# Side-chain replacements in a nanobody against ribosomal RNA large subunit methyltransferase H

Our target was the bacterial ribosomal RNA large subunit methyltransferase H: MRIKIIVVGKTKERYLFQGEQEFLERLKPFAQVEIVVLKDEAITKSIPGEKVMKKEGERILRALRKDDFVIALDREGEMLSSEGIAAFLEKRKNTGESNLVFIIGGALGLSPEVLEKANFQLSLSSLTFTHQMTRLILLEQIYRVFSILAGTEYHK

The starting nanobody, numbered sequentially along its chain, was: QVQLVESGGGLVQAGDSLRLSCAASGRALNAARMGWFRQAPGKERERVASIGRIDGIIDYADSVKGRFTISRDNAKRTLYLQMNTLKPEDTAVYYCAARRTRRLTYWGQGTQVTVSS

Predicted complex (target, then binder):
Amino acid sequence: MRIKIIVVGKTKERYLFQGEQEFLERLKPFAQVEIVVLKDEAITKSIPGEKVMKKEGERILRALRKDDFVIALDREGEMLSSEGIAAFLEKRKNTGESNLVFIIGGALGLSPEVLEKANFQLSLSSLTFTHQMTRLILLEQIYRVFSILAGTEYHK
Amino acid sequence: QVQLVESGGGLVQAGDSLRLSCAASGRALNAARMGWFRQAPGKERERVASIGRIDGIIDYADSVKGRFTISRDNAKRTLYLQMNTLKPEDTAVYYCAARRTRRLTYWGQGTQVTVSS
């Protein structure tokens, strides 16, 4: 199974980057997981936030493939249980549908065009997280899902 | 463009069965959840049943549990509501709904179900 995680801007905090690398290492036995880092746009008082989001969105859309199943992370998306996500991934593995793409926007979030393109809009929590913390949380949740499928003790 | 088209409503007697259908197209095909709602005259619209696209979790209103069954045929892009043991209190306009996000739901035009005693 191939999982691509498209993010906007580099991870700036060392502890977040180290956490990302830890979960990427743990995921190697289960899936090919790749983080694709796209250029962010500077956020200034002289540039409307909508323009920043639109430019970042255009870069995201260019990185997508026609047959990708696209999950956009958005606070207004649907929440799913870890078990629900695990059942979904198992079904895709069993049918050979192996290209899954998660999208995490920059600091201002995702453009309407990216959200419209997505096959599913996912919320990880009713809480608000920074986009960089969201990356770490997503990786942990993906690892948790594979633990469920493998029957290990990580998910209680 | 979003299209949800309900069919299968009508006038029936108490105890009868009906099957509602909802054909989905466009943006409704990417809905996170689909479901059936109903609105009786003078009452608020209420959820009858829903099914999650990804997790497959089904919810029913307490008033219809054991009598109604929601199902989805992905090949036909159709959502169903099998309504058994109908009661006069089930009389309402039944709406198909496709929930894209927590704040964005598409609605069909509705189909009348009337249950006489």
């Amino acid at each position: 199974m191939r999982i691509k995680i498209i993010v906007v801007g580099k991870t700036k905090e060392r502890y977040l980057f180290q956490g990302e690398q830890e979960f990427l290492e743990r995921l190697k036995p289960f899936a090919q997981v790749e983080i694709v880092v796209l250029k962010d746009e500077a956020i200034t008082k002289s540039i409307p936030g909508e323009k920043v989001m639109k430019k970042e969105g255009e870069r995201i859309l260019r990185a997508l493939r026609k047959d990708d199943f696209v999950i956009a992370l958005d606070r207004e998306g649907e929440m799913l249980s870890s078990e629900g996500i695990a059942a979904f991934l198992e079904k895709r593995k069993n049918t050979g549908e192996s290209n899954l793409v998660f999208i995490i926007g920059g600091a201002l979030g995702l453009s309407p065009e990216v959200l419209e393109k997505a096959n599913f809009q996912l919320s990880l929590s009713s809480l608000t997280f920074t986009h960089q913390m969201t990356r770490l949380i997503l990786l942990e949740q993906i690892y948790r899902v594979f633990s469920i499928l493998a029957g290990t003790e990580y998910h209680k | 463009q979003v299209q949800l088209v309900e069919s299968g409503g009508g006038l029936v007697q108490a105890g009868d069965s009906l099957r509602l259908s909802c054909a989905a197209s466009g943006r409704a095909l990417n809905a996170a959840r689909m479901g059936w709602f109903r609105q009786a005259p003078g009452k608020e619209r209420e959820r009858v049943a829903s099914i999650g696209r990804i997790d497959g979790i089904i919810d029913y209103a307490d008033s219809v549990k054991g009598r109604f069954t929601i199902s989805r045929d992905n090949a036909k892009r159709t959502l169903y509501l099998q309504m058994n043991t109908l009661k006069p209190e089930d009389t309402a306009v039944y709406y198909c709904a496709a929930r894209r996000t927590r704040r964005l739901t598409y609605w069909g035009q509705g189909t009348q179900v009337t249950v006489s005693s």

Every structure and change in binding that I describe was predicted by computation, not measured.

## R102Y

We looked first at R102Y, and the predicted call was much weaker binding than the starting nanobody, our initial template. In the binder's CDR3, R102 had hydrogen-bonded to the backbone of target loop residues R75 and G77, while its own backbone bonded to that of E76. With tyrosine, the nanobody could not be placed reliably. I suspect a rigid ring could not follow the path of the flexible arginine.

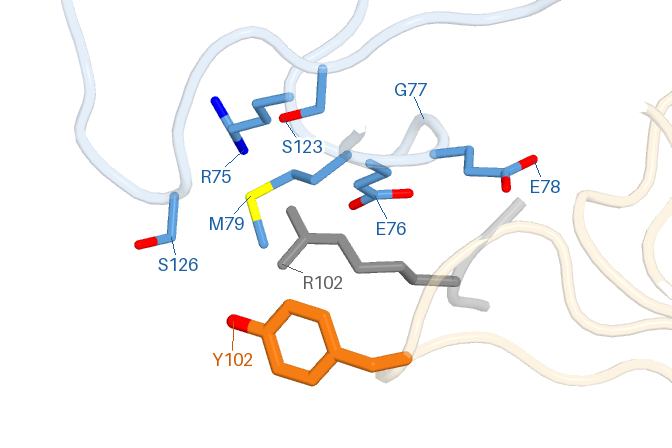
R102Y beside the target's R75–M79, with the old side chain in gray, the new one in orange and target residues in blue. Dashes in these pictures mark polar contacts in a single prediction; the text counts only contacts that most of the models share.

## R99Y

The way I saw it, R99Y was a large predicted loss for binding. This CDR3 arginine had formed a salt bridge with E78 in the same target loop, and without it no dependable complex emerged. Tyrosine has no positive charge to offer a carboxylate, which may explain the loss, though its shape could also have mattered.

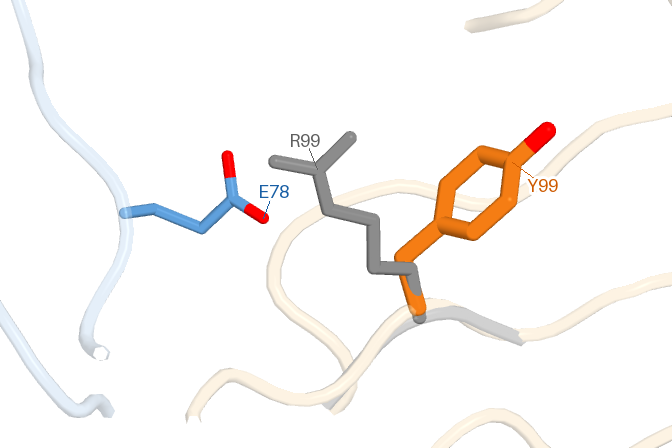
R99Y near the target's E78, with the variant laid onto the template's pose.

## I54V

The I54V variant was one to drop, as it was predicted to bind worse. I54, in CDR2, had nestled against the target's L80, F88 and F120, a hydrophobic patch assembled from a loop, a helix and a strand. Valine is just one carbon smaller, yet the binding position became uncertain. Presumably it filled the patch less completely.

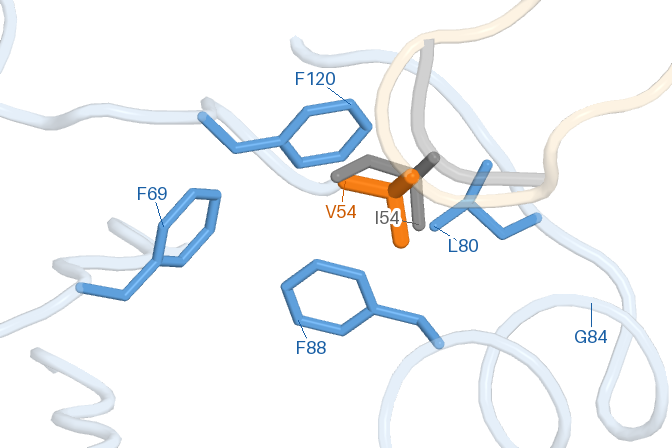
I54V among the target's F69, L80, F88 and F120.

## D55H

Once D55H was in the sequence, the expected affinity was far lower. Next door in CDR2, D55 had rested against the target's L80 and the helical G84, and the histidine version had no settled placement. Glycine lets a partner come very close to a helix, so there may have been little room for a ring.

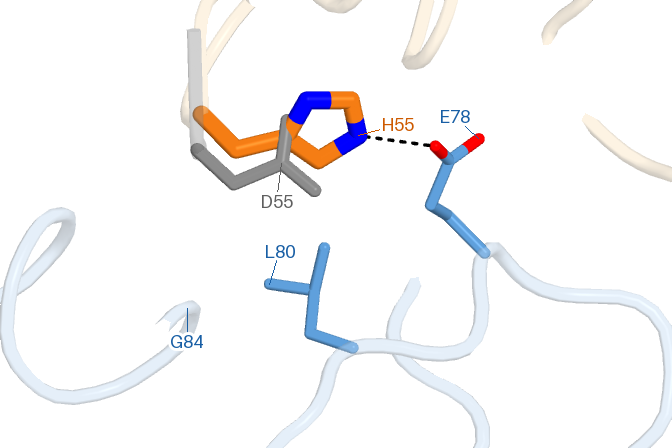
D55H with the target's E78, L80 and G84.

## R102E

R102E was a heavy loss for predicted binding. The template's hydrogen bonds to the target's R75–G77 backbone gave way to an unreliable model. Glutamate normally cannot donate a side-chain hydrogen bond, and it would have brought negative charge toward the target's E76 and E78. Either could have counted against it.

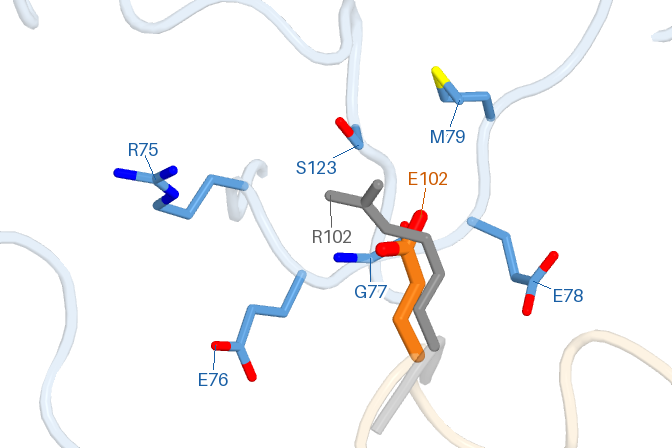
R102E by the target's R75–M79, with the variant superimposed on the template's pose.

## R102H

We then looked at R102H, where the predicted call was sharply reduced binding. Again, no convincing arrangement replaced the arginine's hold on the target loop. Histidine can donate a hydrogen bond, so that ability alone was apparently insufficient. Its short, stiff side chain may have put the donor in the wrong place.

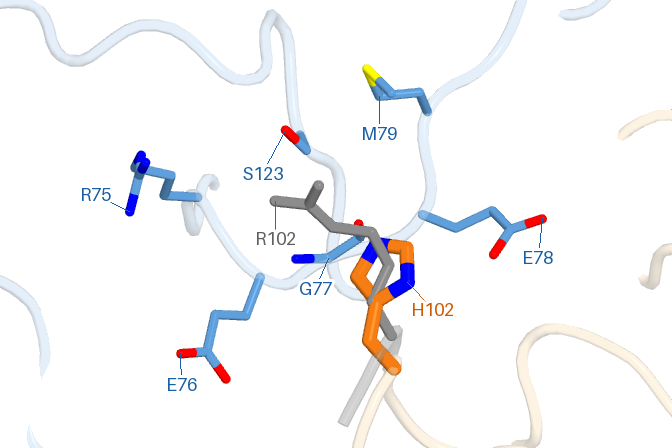
R102H alongside the target's R75–M79 and S123.

## I54F

As I read the prediction, I54F was a major loss for binding. Phenylalanine might seem a natural partner for the target's L80, F88 and F120, but it gave no trustworthy complex where isoleucine had fitted. Since the smaller valine had also lost ground, I inferred that this patch selected for size and shape as well as hydrophobicity.

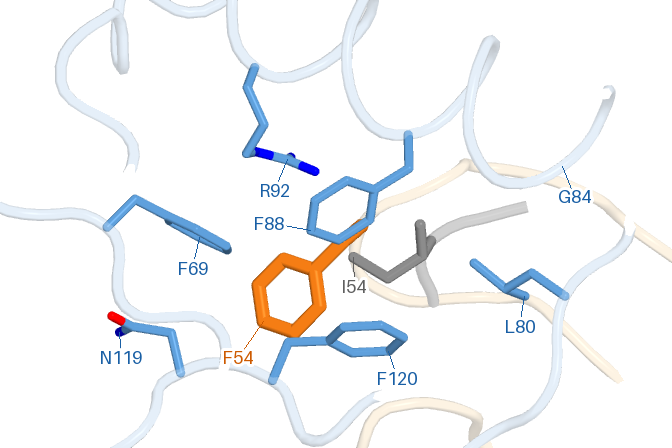
I54F amid the target's F69, L80, F88 and F120.

## D55Y

The D55Y variant was set aside, with much poorer modelled binding. The aspartate had sat close to the target's L80 and G84, whereas the tyrosine left the nanobody's position unresolved. That agreed with the histidine result and again suggested limited space beside the helix.

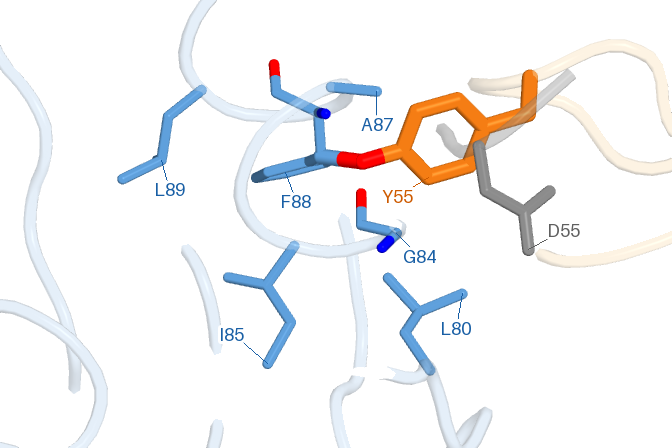
D55Y next to the target's L80, G84, A87 and F88.

## R102Q

With R102Q in the sequence, the expected affinity was higher, and this design became the template. Glutamine preserved the hydrogen bonds to the backbone of the target's R75 and G77, along with the backbone-to-backbone bond to E76. It also added close packing against E76.

So a positive charge was not required here. Arginine and glutamine share a flexible, unbranched stem ending in hydrogen-bond donors, a combination that tyrosine, histidine and glutamate lack. That seemed to be what this loop recognized.

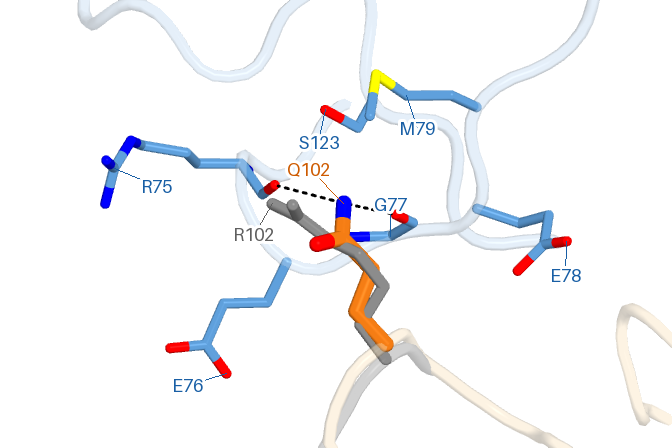
R102Q with the target's R75, E76, G77 and E78.

## R27V + D55E

R27V + D55E was a large computed loss for binding. In CDR1, R27 had leaned against the target's helical E116 and formed a salt bridge with it, while the binder's D55 had touched L80 and G84. Valine removed the charge from the first site, and glutamate lengthened the side chain at the second. The resulting complex was uncertain, and I could not divide the blame between them.

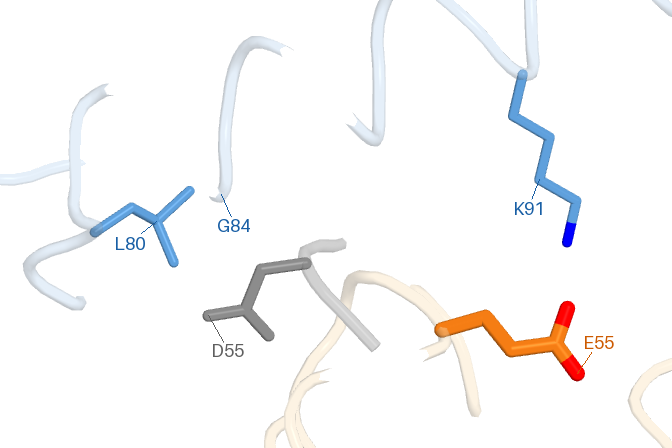
D55E near the target's L80, G84 and K91, with the variant laid onto the template's pose.

## R103K

When we looked at R103K, the predicted call was essentially unchanged binding. At this CDR3 position, lysine reproduced both the packing and the salt bridge that arginine had made with the target's E76. Either long, positive side chain appeared to serve, and the template stayed as it was.

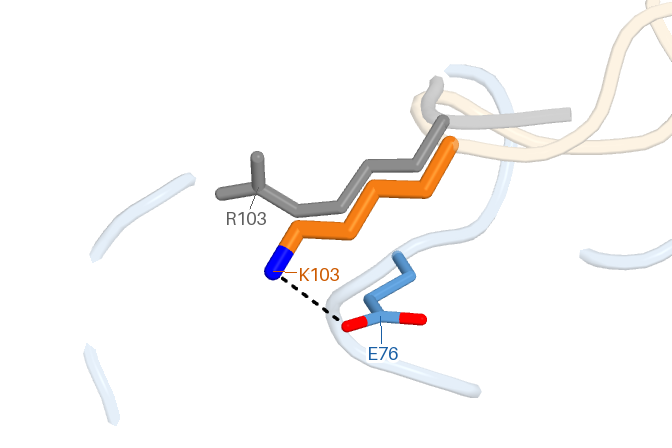
R103K and the target's E76.

## N30K + R103K

To my eye, N30K + R103K was a predicted gain for binding, and both replacements entered the template. In CDR1, N30 had lain against the target's N119. K30 instead hydrogen-bonded to the backbone of the target's E116, while the binder's K103 maintained the salt bridge and packing with E76.

Because R103K alone had made little difference to the same template, the gain probably came from N30K. Lysine's longer reach may have delivered its amino group to a carbonyl at the end of the target helix.

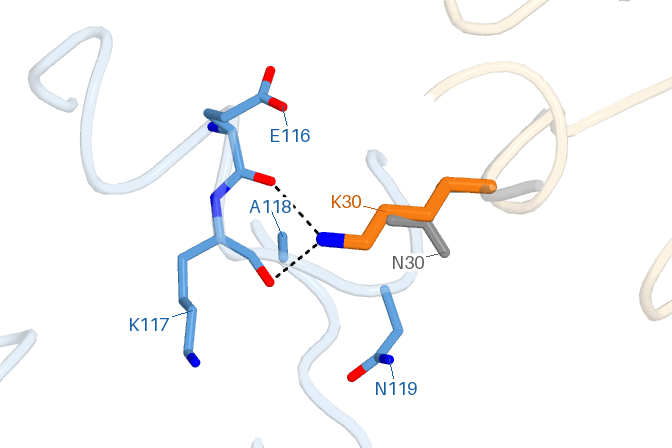
N30K beside the target's E116, K117, A118 and N119.

## K103I

The K103I variant was not kept, since it was predicted to bind far worse. K103 had paired with the target's E76, and with isoleucine there was no reliable docking arrangement. A branched hydrocarbon can pack but cannot form a salt bridge. Given that arginine and lysine had both worked, charge and reach were the likely requirements.

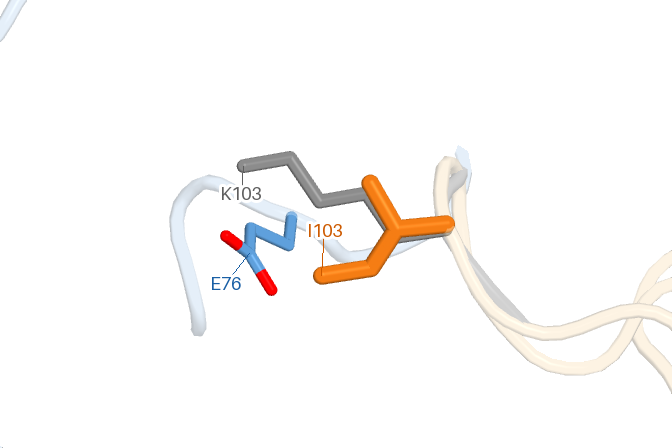
K103I near the target's E76, with the variant superimposed on the template's pose.

## R27K

Once R27K was in place, the expected affinity was about the same, and we retained arginine. The binder's R27 had provided packing and a salt bridge to the target's E116, whereas lysine only grazed that residue. The contacts alone did not explain the unchanged outcome. Perhaps this bridge contributed little, or a nearby positive charge was enough.

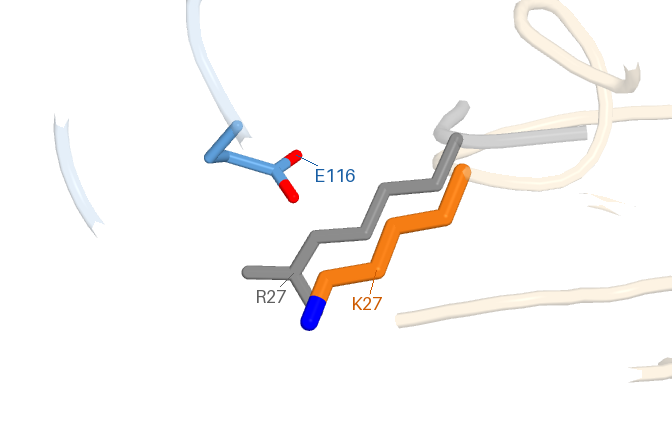
R27K and the target's E116.

## I54Y + K103L

I54Y + K103L was a severe loss for modelled binding. It put a polar-tipped ring where the binder's isoleucine had met L80, F88 and F120, and removed the charge that had paired with the target's E76. No credible placement resulted. Each replacement resembled an earlier loser, I54F or K103I, so both were suspects, although neither was tested alone.

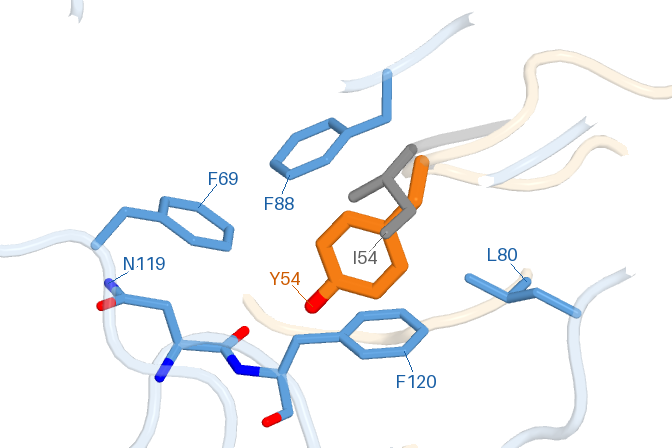
I54Y by the target's L80, F88 and F120, with the variant laid onto the template's pose.

## R100P

We looked at R100P, and the predicted call was greatly weakened binding. In the current template, this CDR3 arginine had hydrogen-bonded to the backbone of the target's L115. The proline version could not be positioned with confidence. Proline has no hydrogen-bond donor and restricts its own backbone, so it may have both removed an anchor and distorted CDR3.

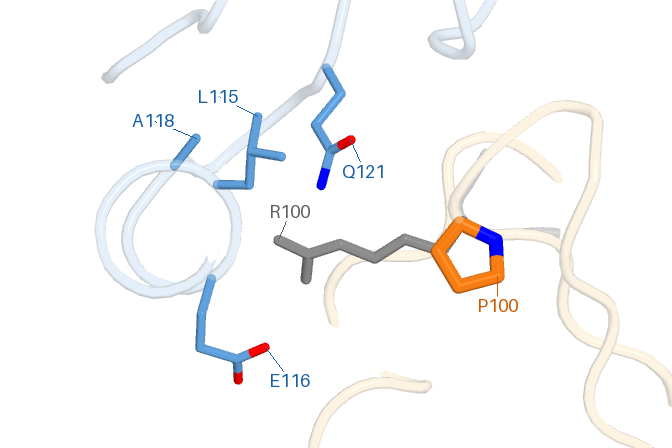
R100P with the target's L115, E116, A118 and Q121.

## R27G + D55E

The way I saw it, R27G + D55E was a steep predicted loss for binding. Glycine removed the side chain that had bridged to the target's E116, and glutamate extended the one beside L80 and G84. The complex was again poorly defined. D55E was common to this design and the valine pair, but both also lost the positive charge at binder position 27, so the cause remained open.

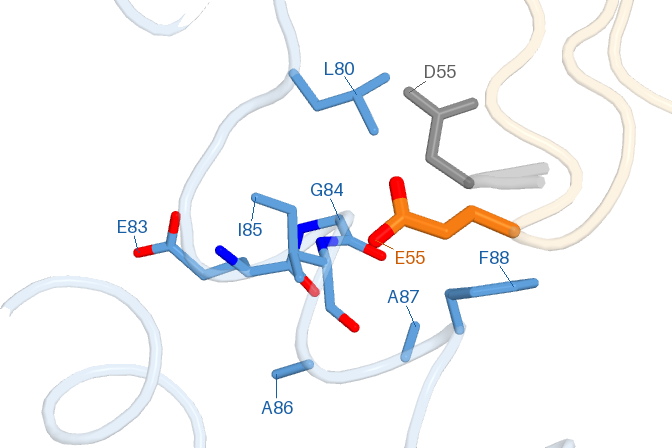
D55E beside the target's L80 and E83–F88, with the variant superimposed on the template's pose.

## T101N

The T101N variant was a keeper, predicted to bind better than the template. In CDR3, T101 had only brushed the target's E76 and Q121. Asparagine formed a hydrogen bond with Q121, on a target strand, and the binder's neighboring R100 gained packing against that same residue. An amide reaches slightly farther than threonine's hydroxyl, which plausibly turned a glancing contact into a useful one.

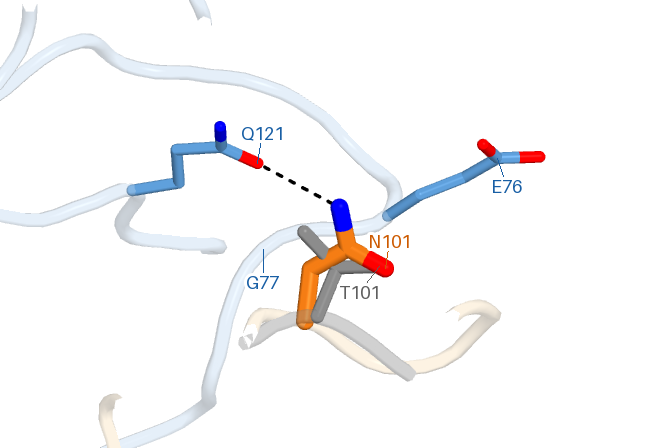
T101N with the target's E76, G77 and Q121.

## The resulting nanobody

The best design overall carried N30K + T101N + R102Q + R103K. Its predicted binding was far better than that of the starting nanobody, and its interface was modelled with confidence.

Its sequence was: QVQLVESGGGLVQAGDSLRLSCAASGRALKAARMGWFRQAPGKERERVASIGRIDGIIDYADSVKGRFTISRDNAKRTLYLQMNTLKPEDTAVYYCAARRNQKLTYWGQGTQVTVSS

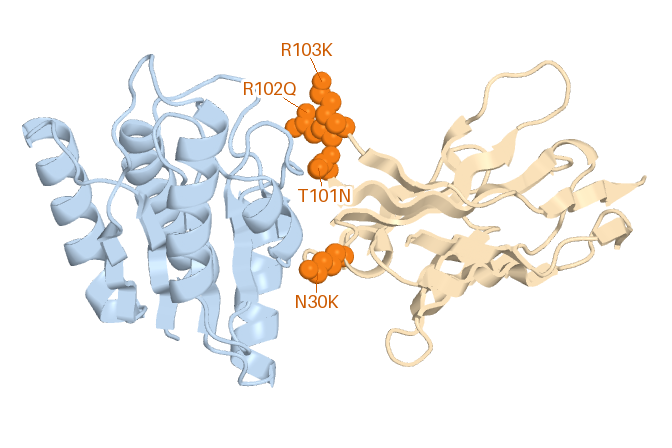
The whole final complex, with the target in pale blue, the binder in pale orange and the side chains that differ from the start as orange spheres.

## What this target wanted from a binder

Along the target's R75–E78 loop, the predictions favored positive side chains for the acids and a flexible donor for the backbone. That meant arginine at binder position 99 for E78, lysine or arginine at 103 for E76, and glutamine ahead of arginine at 102.

Around the target's L115–Q121, they favored hydrogen bonding. The binder's K30 reached the backbone of E116 and K117, its R100 reached that of L115, E116 and A118, and its N101 engaged Q121. Binder position 27 accepted arginine or lysine. The binder's R53, bonded to the N119 backbone, and A32, against E78 and F120, were never varied.

At the target's L80, F88 and F120, the predictions favored isoleucine at binder position 54, with the compact D55 beside G84. The choices to avoid in the binder were valine or phenylalanine at 54, rings at 55 or 102, glutamate at 102, tyrosine at 99, proline at 100 and an uncharged, branched side chain at 103.